Student: The target is a PF08786 domain protein from Leptospiraceae: MSKTPEYKLYKSPNGWYSMVIPAHWVHMVIEGIPAFFEENGSGALQVYAFENKSEDYDLREELERYLKTHEIDFDEDKIAAFDNEEGSKIMACEFMKEDRFWMVYMIANRKRMILLTYNSDETPHNYLVNELTTVISSIRFS

The starting minibinder is: MRKPVAIATLTSSKGNEFTFNFYRNEDGSLELEIEVDDPDFDVNDPEDREELIETLRRLKKAIRRAPTKLEGFKEQALELVEEVIKELQ

Predicted structure:
Amino acid sequence: MSKTPEYKLYKSPNGWYSMVIPAHWVHMVIEGIPAFFEENGSGALQVYAFENKSEDYDLREELERYLKTHEIDFDEDKIAAFDNEEGSKIMACEFMKEDRFWMVYMIANRKRMILLTYNSDETPHNYLVNELTTVISSIRFS
Amino acid sequence: MRKPVAIATLTSSKGNEFTFNFYRNEDGSLELEIEVDDPDFDVNDPEDREELIETLRRLKKAIRRAPTKLEGFKEQALELVEEVIKELQ
């Protein structure tokens, strides 16, 4: 087993969520969108936070709409759906588009939703899949 | 003061946190502002200067990797960072 990296706590600037990020990953914010990545890697994680003032998020609807904008058919057999320990709903899928790998997670707690996208030149190696899983599992709404 | 178009945060090999703020001027050029969390940091100290140079080289790698469609940013930022490195050497 490869050595487990050290993680550090990331708190979103608006205070809406927190998560852990491998300490060796670079953190950049470009036009208000935080990105996290290995400086020598092939992809990047981007994080978007949303609030819906009128109604709770429906993750199935949100994911289907997102996939449609990428011309990806919604296939329930290829979608992971579960709740975390806080009761936040999570939906996830992965796909290939234009020779790039995409991993998409949507996490919602009522009127707040986080969209995480990982996009890379190649399918992530197992160590990176483990790191991404750790990041996503650590997300907590505040 | 204008909002930065990009911010990068890197921790140096000595554990100091550097923040690199990129601003776009009215003429389209970029300006770089550098902050460090060590109040005693002194760019005239050869050790501190080398630490900054090392961190700027890592910043260049990060800029190349950054997922952005901001027009012209990467080319301008890389050129700007290289210019600062040359000035420090």

Tutor: Every structure and outcome here comes from prediction, with no binding measured.

Student: The first step is Ala8Arg, where the binder's first strand rests on target Met28. How does it compare with the start?

Tutor: Predicted binding is far weaker, and no reliable complex emerges. A long, charged side chain probably cannot fit against that methionine.

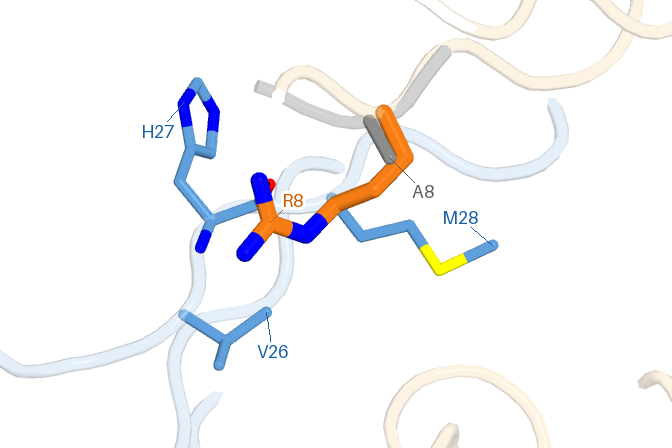
Ala8Arg near target Val26, His27 and Met28, with the old side chain gray, the new one orange and target residues blue. Dashes in these pictures mark polar contacts in a single prediction; only those that persist from model to model count as bonds in the text.

Student: Binder Ala6 grazes target Val29 and Ile30, while loop residues Ala66 and Thr68 touch Met28 and Ile30, respectively. Would Ala6Lys/Ala66Leu/Thr68Met help or hurt?

Tutor: It is predicted to hurt, and the binder's placement becomes uncertain. Crowding is plausible, since all three side chains grow.

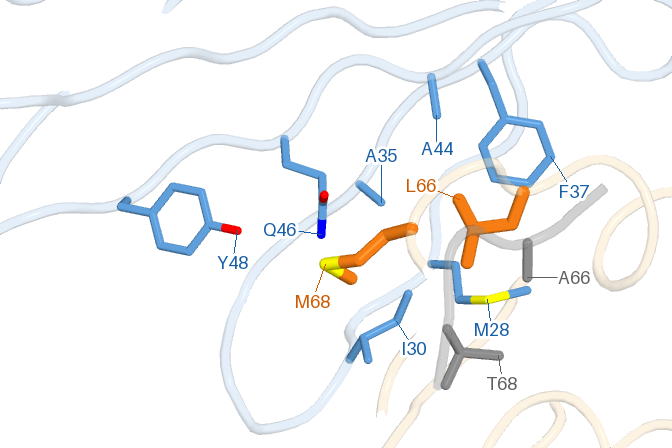
Ala66Leu and Thr68Met near target Met28, Ile30 and Phe37.

Student: Binder Ile7 pairs backbones with target Val29. Arg65, in the first helix, lies against Phe37 and hydrogen-bonds to the Glu38–Gly43 backbone. Would skipping Ile7Thr/Arg65Asn mean missing a better binder?

Tutor: Yes, predicted binding improves, making this the current lead. Thr7 preserves the pairing, while Asn65 keeps only Phe37 and a bond to Glu39's backbone. The contacts don't explain the gain.

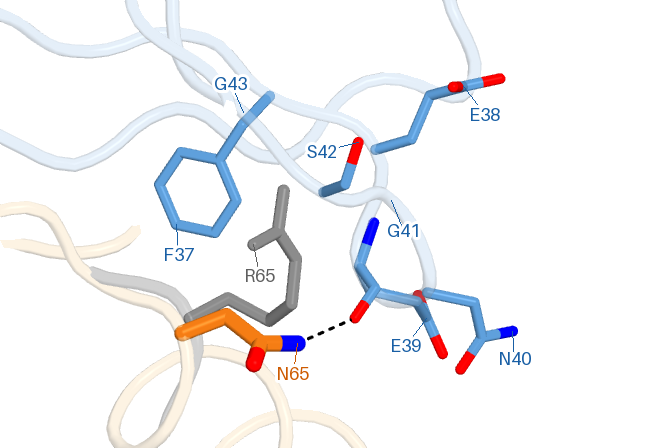
Arg65Asn beside target Phe37 and the Glu38–Gly43 loop.

Student: Binder Thr7 pairs with Val29, and helix residue Ile63 has no steady target contact. How does Thr7Tyr/Ile63Met compare?

Tutor: It falls short of the current lead in the prediction. Tyr7 adds packing on Val29 and Met63 reaches Met28, so extra contact alone is evidently insufficient.

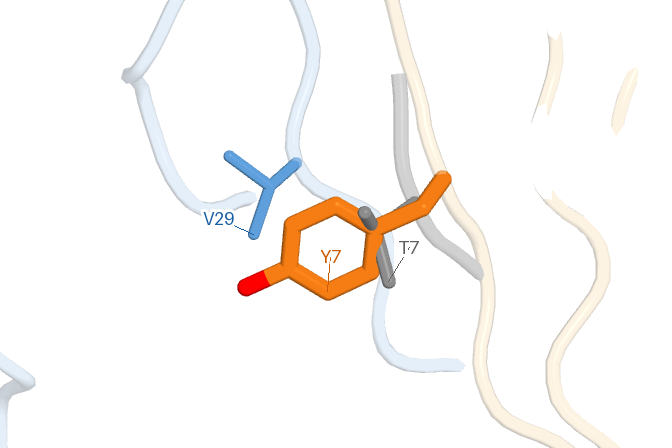
Thr7Tyr beside target Val29.

Student: Binder Val5 pairs backbones with target Glu31. Would Val5Leu be better or worse?

Tutor: Better, by prediction, so it joins the current lead. The pairing persists and Asn65 gains a bond to target Gly41's backbone. Leucine may subtly improve the binder's seating.

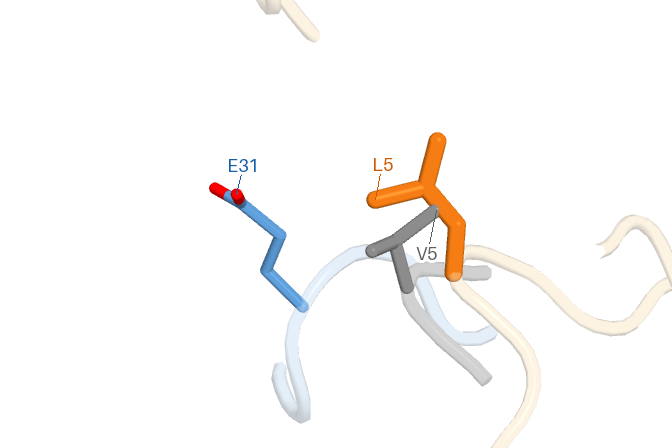
Val5Leu beside target Glu31.

Student: Binder Asn65 touches Phe37 and bonds to the Glu38 and Gly41 backbones. Asn21, in the second strand, and Val84, in the second helix, lack steady target contacts. Would I miss anything by dropping Asn21Phe/Asn65Arg/Val84Thr?

Tutor: Yes, a better predicted binder, now the current lead. Arg65 spreads over Phe37, Glu39, Gly41 and Ser42, bonding to the last two backbones, and binder Lys61 bonds to Asn40. Arginine's reach may suit this loop, though Phe21 and Thr84, still without steady contacts, could contribute through the fold.

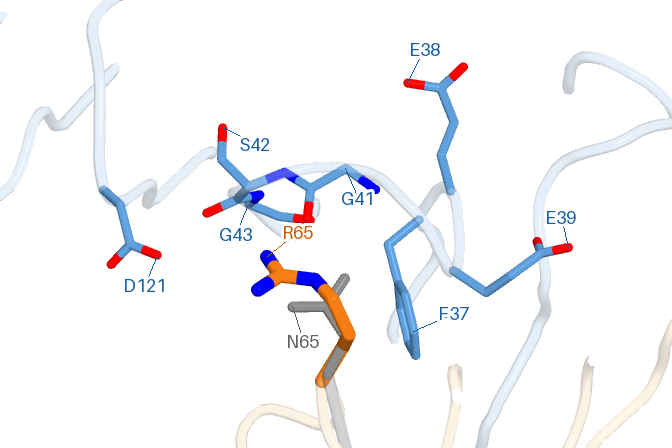
Asn65Arg beside target Phe37, Glu39, Gly41 and Ser42.

Student: Binder Ala8 still rests on Met28. How does Ala8Met measure up?

Tutor: Its predicted affinity is far lower. Met8 touches Met28, but binder Thr11 loses its bond to target Lys8, and Lys61 loses Glu39 and Asn40. Together with the arginine result, this suggests room for only a small side chain.

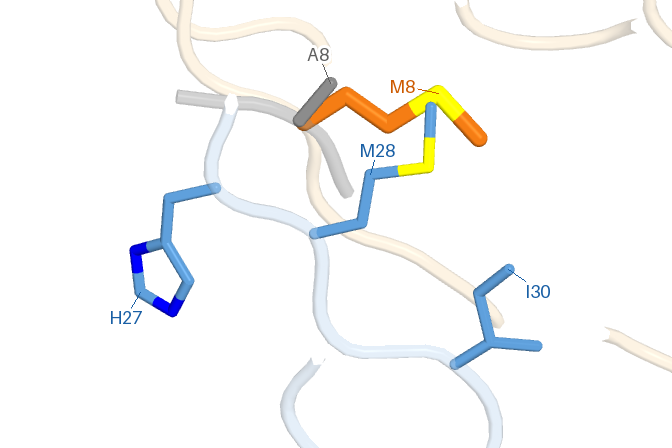
Ala8Met near target His27, Met28 and Ile30.

Student: Binder Lys61 contacts Glu39 and Asn40, Ile63 skims Met28, and Ala66 sits against it. What would Lys61Asn/Ile63Trp/Ala66Phe do?

Tutor: It greatly weakens predicted binding, leaving no trustworthy arrangement. Two aromatics may crowd the surface around Met28, but losing the lysine could also matter.

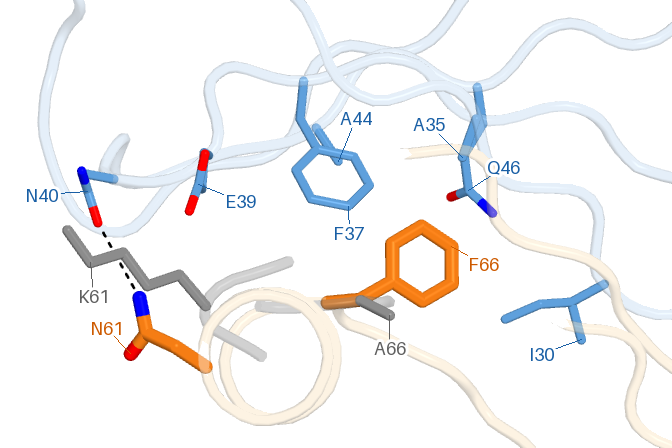
Ala66Phe and Lys61Asn with target Ile30, Phe37, Glu39 and Asn40.

Student: Binder loop residue Leu70 leans on target Glu31. Is Leu70Phe worth keeping?

Tutor: No, predicted binding drops sharply. Phe70 hardly reaches Glu31, though Leu5 now packs there, and Arg65 loses its Ser42 bond. The flat ring may fit less well than leucine.

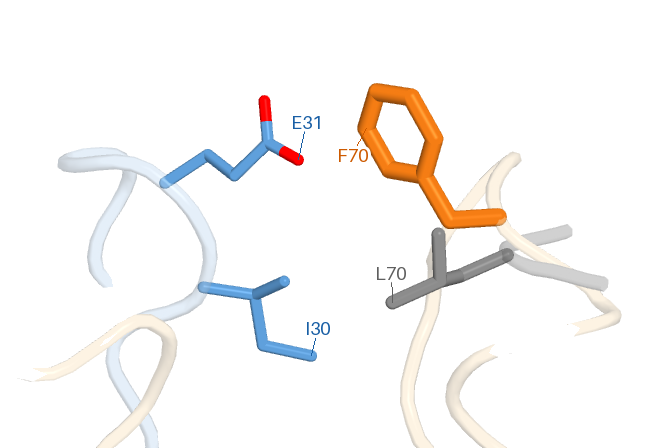
Leu70Phe near target Ile30 and Glu31.

Student: How does Ala66Ile alone compare, given that the alanine touches just Met28?

Tutor: It is predicted to fall far behind. Ile66 reaches Met28, Ile30, Ala35 and Phe37, but binder Ala62 loses Val26, Lys61 loses Glu39, and Thr11 loses Lys8. Although the patch is hydrophobic, extra bulk probably wedges the partners apart.

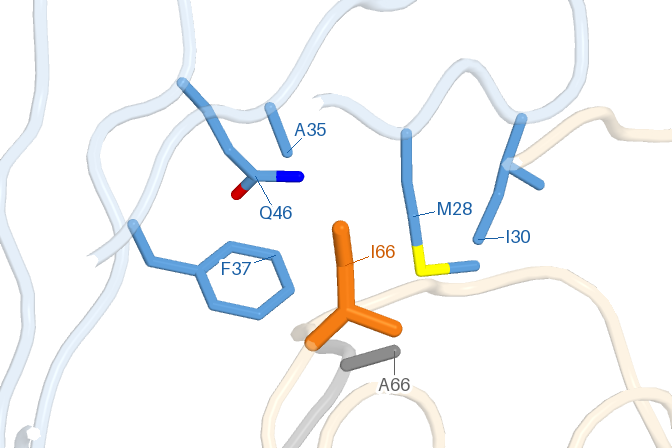
Ala66Ile among target Met28, Ile30, Ala35 and Phe37.

Student: Binder Thr7 and Thr9 pair backbones with Val29 and His27. Would Thr7Ile/Thr9Glu strengthen or weaken binding?

Tutor: The prediction is weaker binding. Both pairings survive and Glu9 adds a hydrogen bond and packing with His27, but the Thr11–Lys8 and Arg65–Ser42 bonds disappear. Both replacements of Thr7 accompany declines, hinting that threonine suits it, though neither is isolated.

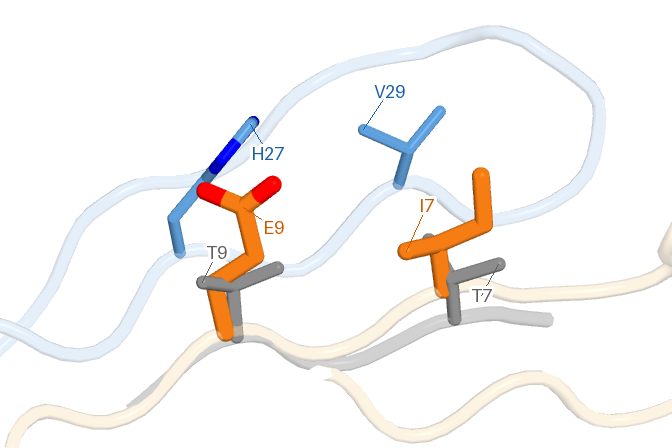
Thr9Glu and Thr7Ile beside target His27 and Val29.

Student: Binder Pro67 nestles against target Ala35, Ala44 and Gln46. Would discarding Pro67Gln cost me a better design?

Tutor: No, its expected binding is much poorer. Gln67 trades that packing for a hydrogen bond to target Asn119, while Thr11 and Lys61 lose their bonds. Proline likely both fills this spot and stiffens the loop.

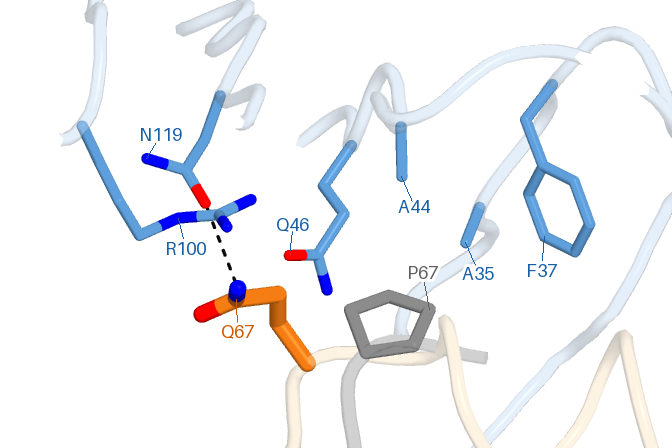
Pro67Gln near target Ala35, Ala44, Gln46 and Asn119.

Student: Binder Arg58, in the first helix, forms a salt bridge with target Glu39. Where does Arg58Phe stand?

Tutor: Far below the current lead in predicted affinity. Phe58 still touches Glu39 but cannot pair with its charge, the likely cost.

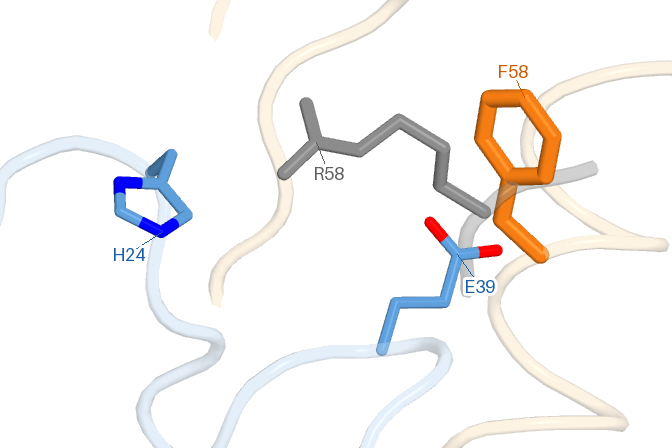
Arg58Phe near target His24 and Glu39.

Student: Would Arg58Ile, at that same salt bridge, be better or worse than the current lead?

Tutor: Much worse, as modelled. Ile58 also touches Glu39 without the bridge. Two different hydrophobic replacements faring poorly suggests that the positive charge matters.

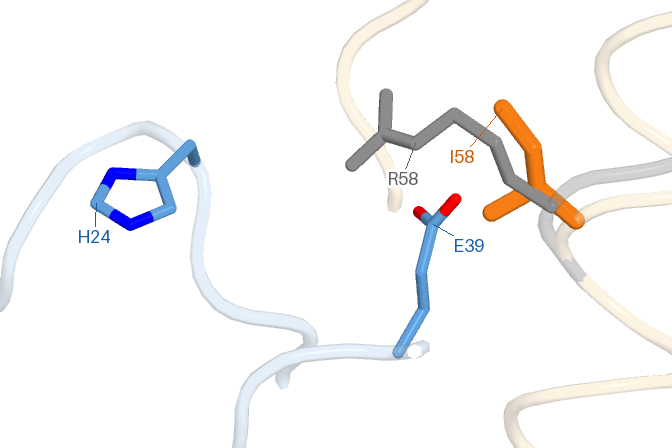
Arg58Ile near target His24 and Glu39.

Student: Binder Ile63 brushes Met28, Ala66 rests on it, and Leu70 meets Glu31. Should I keep Ile63Thr/Ala66Asn/Leu70Met?

Tutor: No, predicted binding declines steeply. Thr63 packs on Met28, and Asn66 and Met70 both add Ile30, but Lys61 and Arg65 stop packing on Glu39. Polar groups may suit this greasy patch poorly, and position 66 grows again, though no single edit can be blamed.

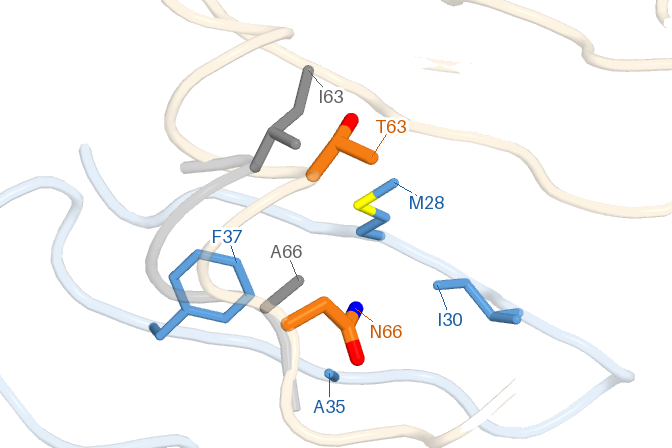
Ala66Asn and Ile63Thr near target Met28, Ile30 and Phe37.

Student: Binder Ala6 now touches Ile30, and Glu17, in the second strand, forms a salt bridge with target Lys8. How does Ala6Asn/Glu17Trp compare?

Tutor: It trails badly in the prediction. Asn6 keeps Ile30 and bonds to Glu31's backbone, but Leu5's pairing there vanishes. Trp17 touches Lys8 without a salt bridge. Either loss could be responsible.

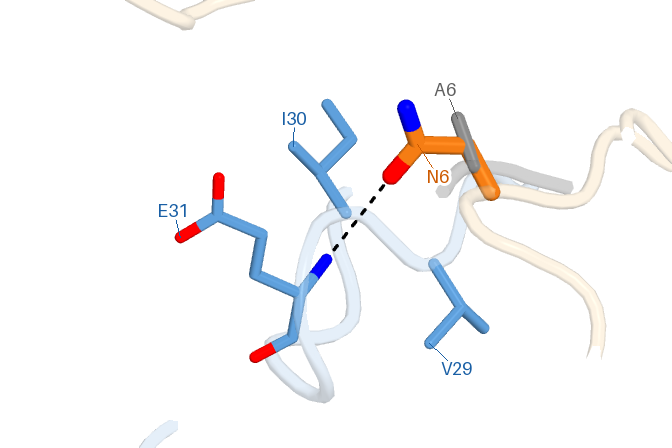
Ala6Asn beside target Val29, Ile30 and Glu31.

Student: Which design is best overall?

Tutor: The current lead, carrying Val5Leu/Ile7Thr/Asn21Phe/Val84Thr with Arg65 restored. It has a confidently modelled interface and is predicted to bind far better than the start: MRKPLATATLTSSKGNEFTFFFYRNEDGSLELEIEVDDPDFDVNDPEDREELIETLRRLKKAIRRAPTKLEGFKEQALELVEETIKELQ

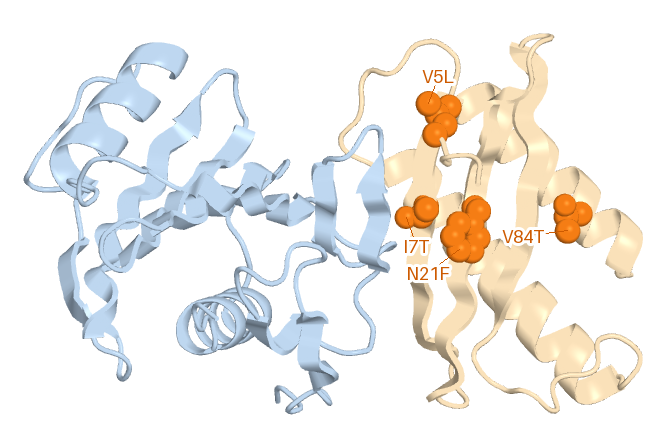
The final complex, with the target pale blue, the binder pale orange and side chains differing from the start as orange spheres.

Student: What does this target want from a binder?

Tutor: The predictions favor a strand whose positions 5, 7 and 9 pair backbones with target Glu31, Val29 and His27, with leucine at 5 and possibly threonine at 7 and 9. Around Met28, they favor alanine at binder positions 8 and 66. Pro67 fits against Ala35 and Ala44, and Leu70 against Glu31.

They also favor positive Arg58 opposite Glu39. Lys61 and Arg65 along that target loop, and Thr11 and Glu17 at target Lys8, look useful on less direct evidence. Avoid bulk at 8 and 66, hydrophobic replacements at 58, glutamine at 67 and phenylalanine at 70. Added contacts here often come at the expense of existing ones.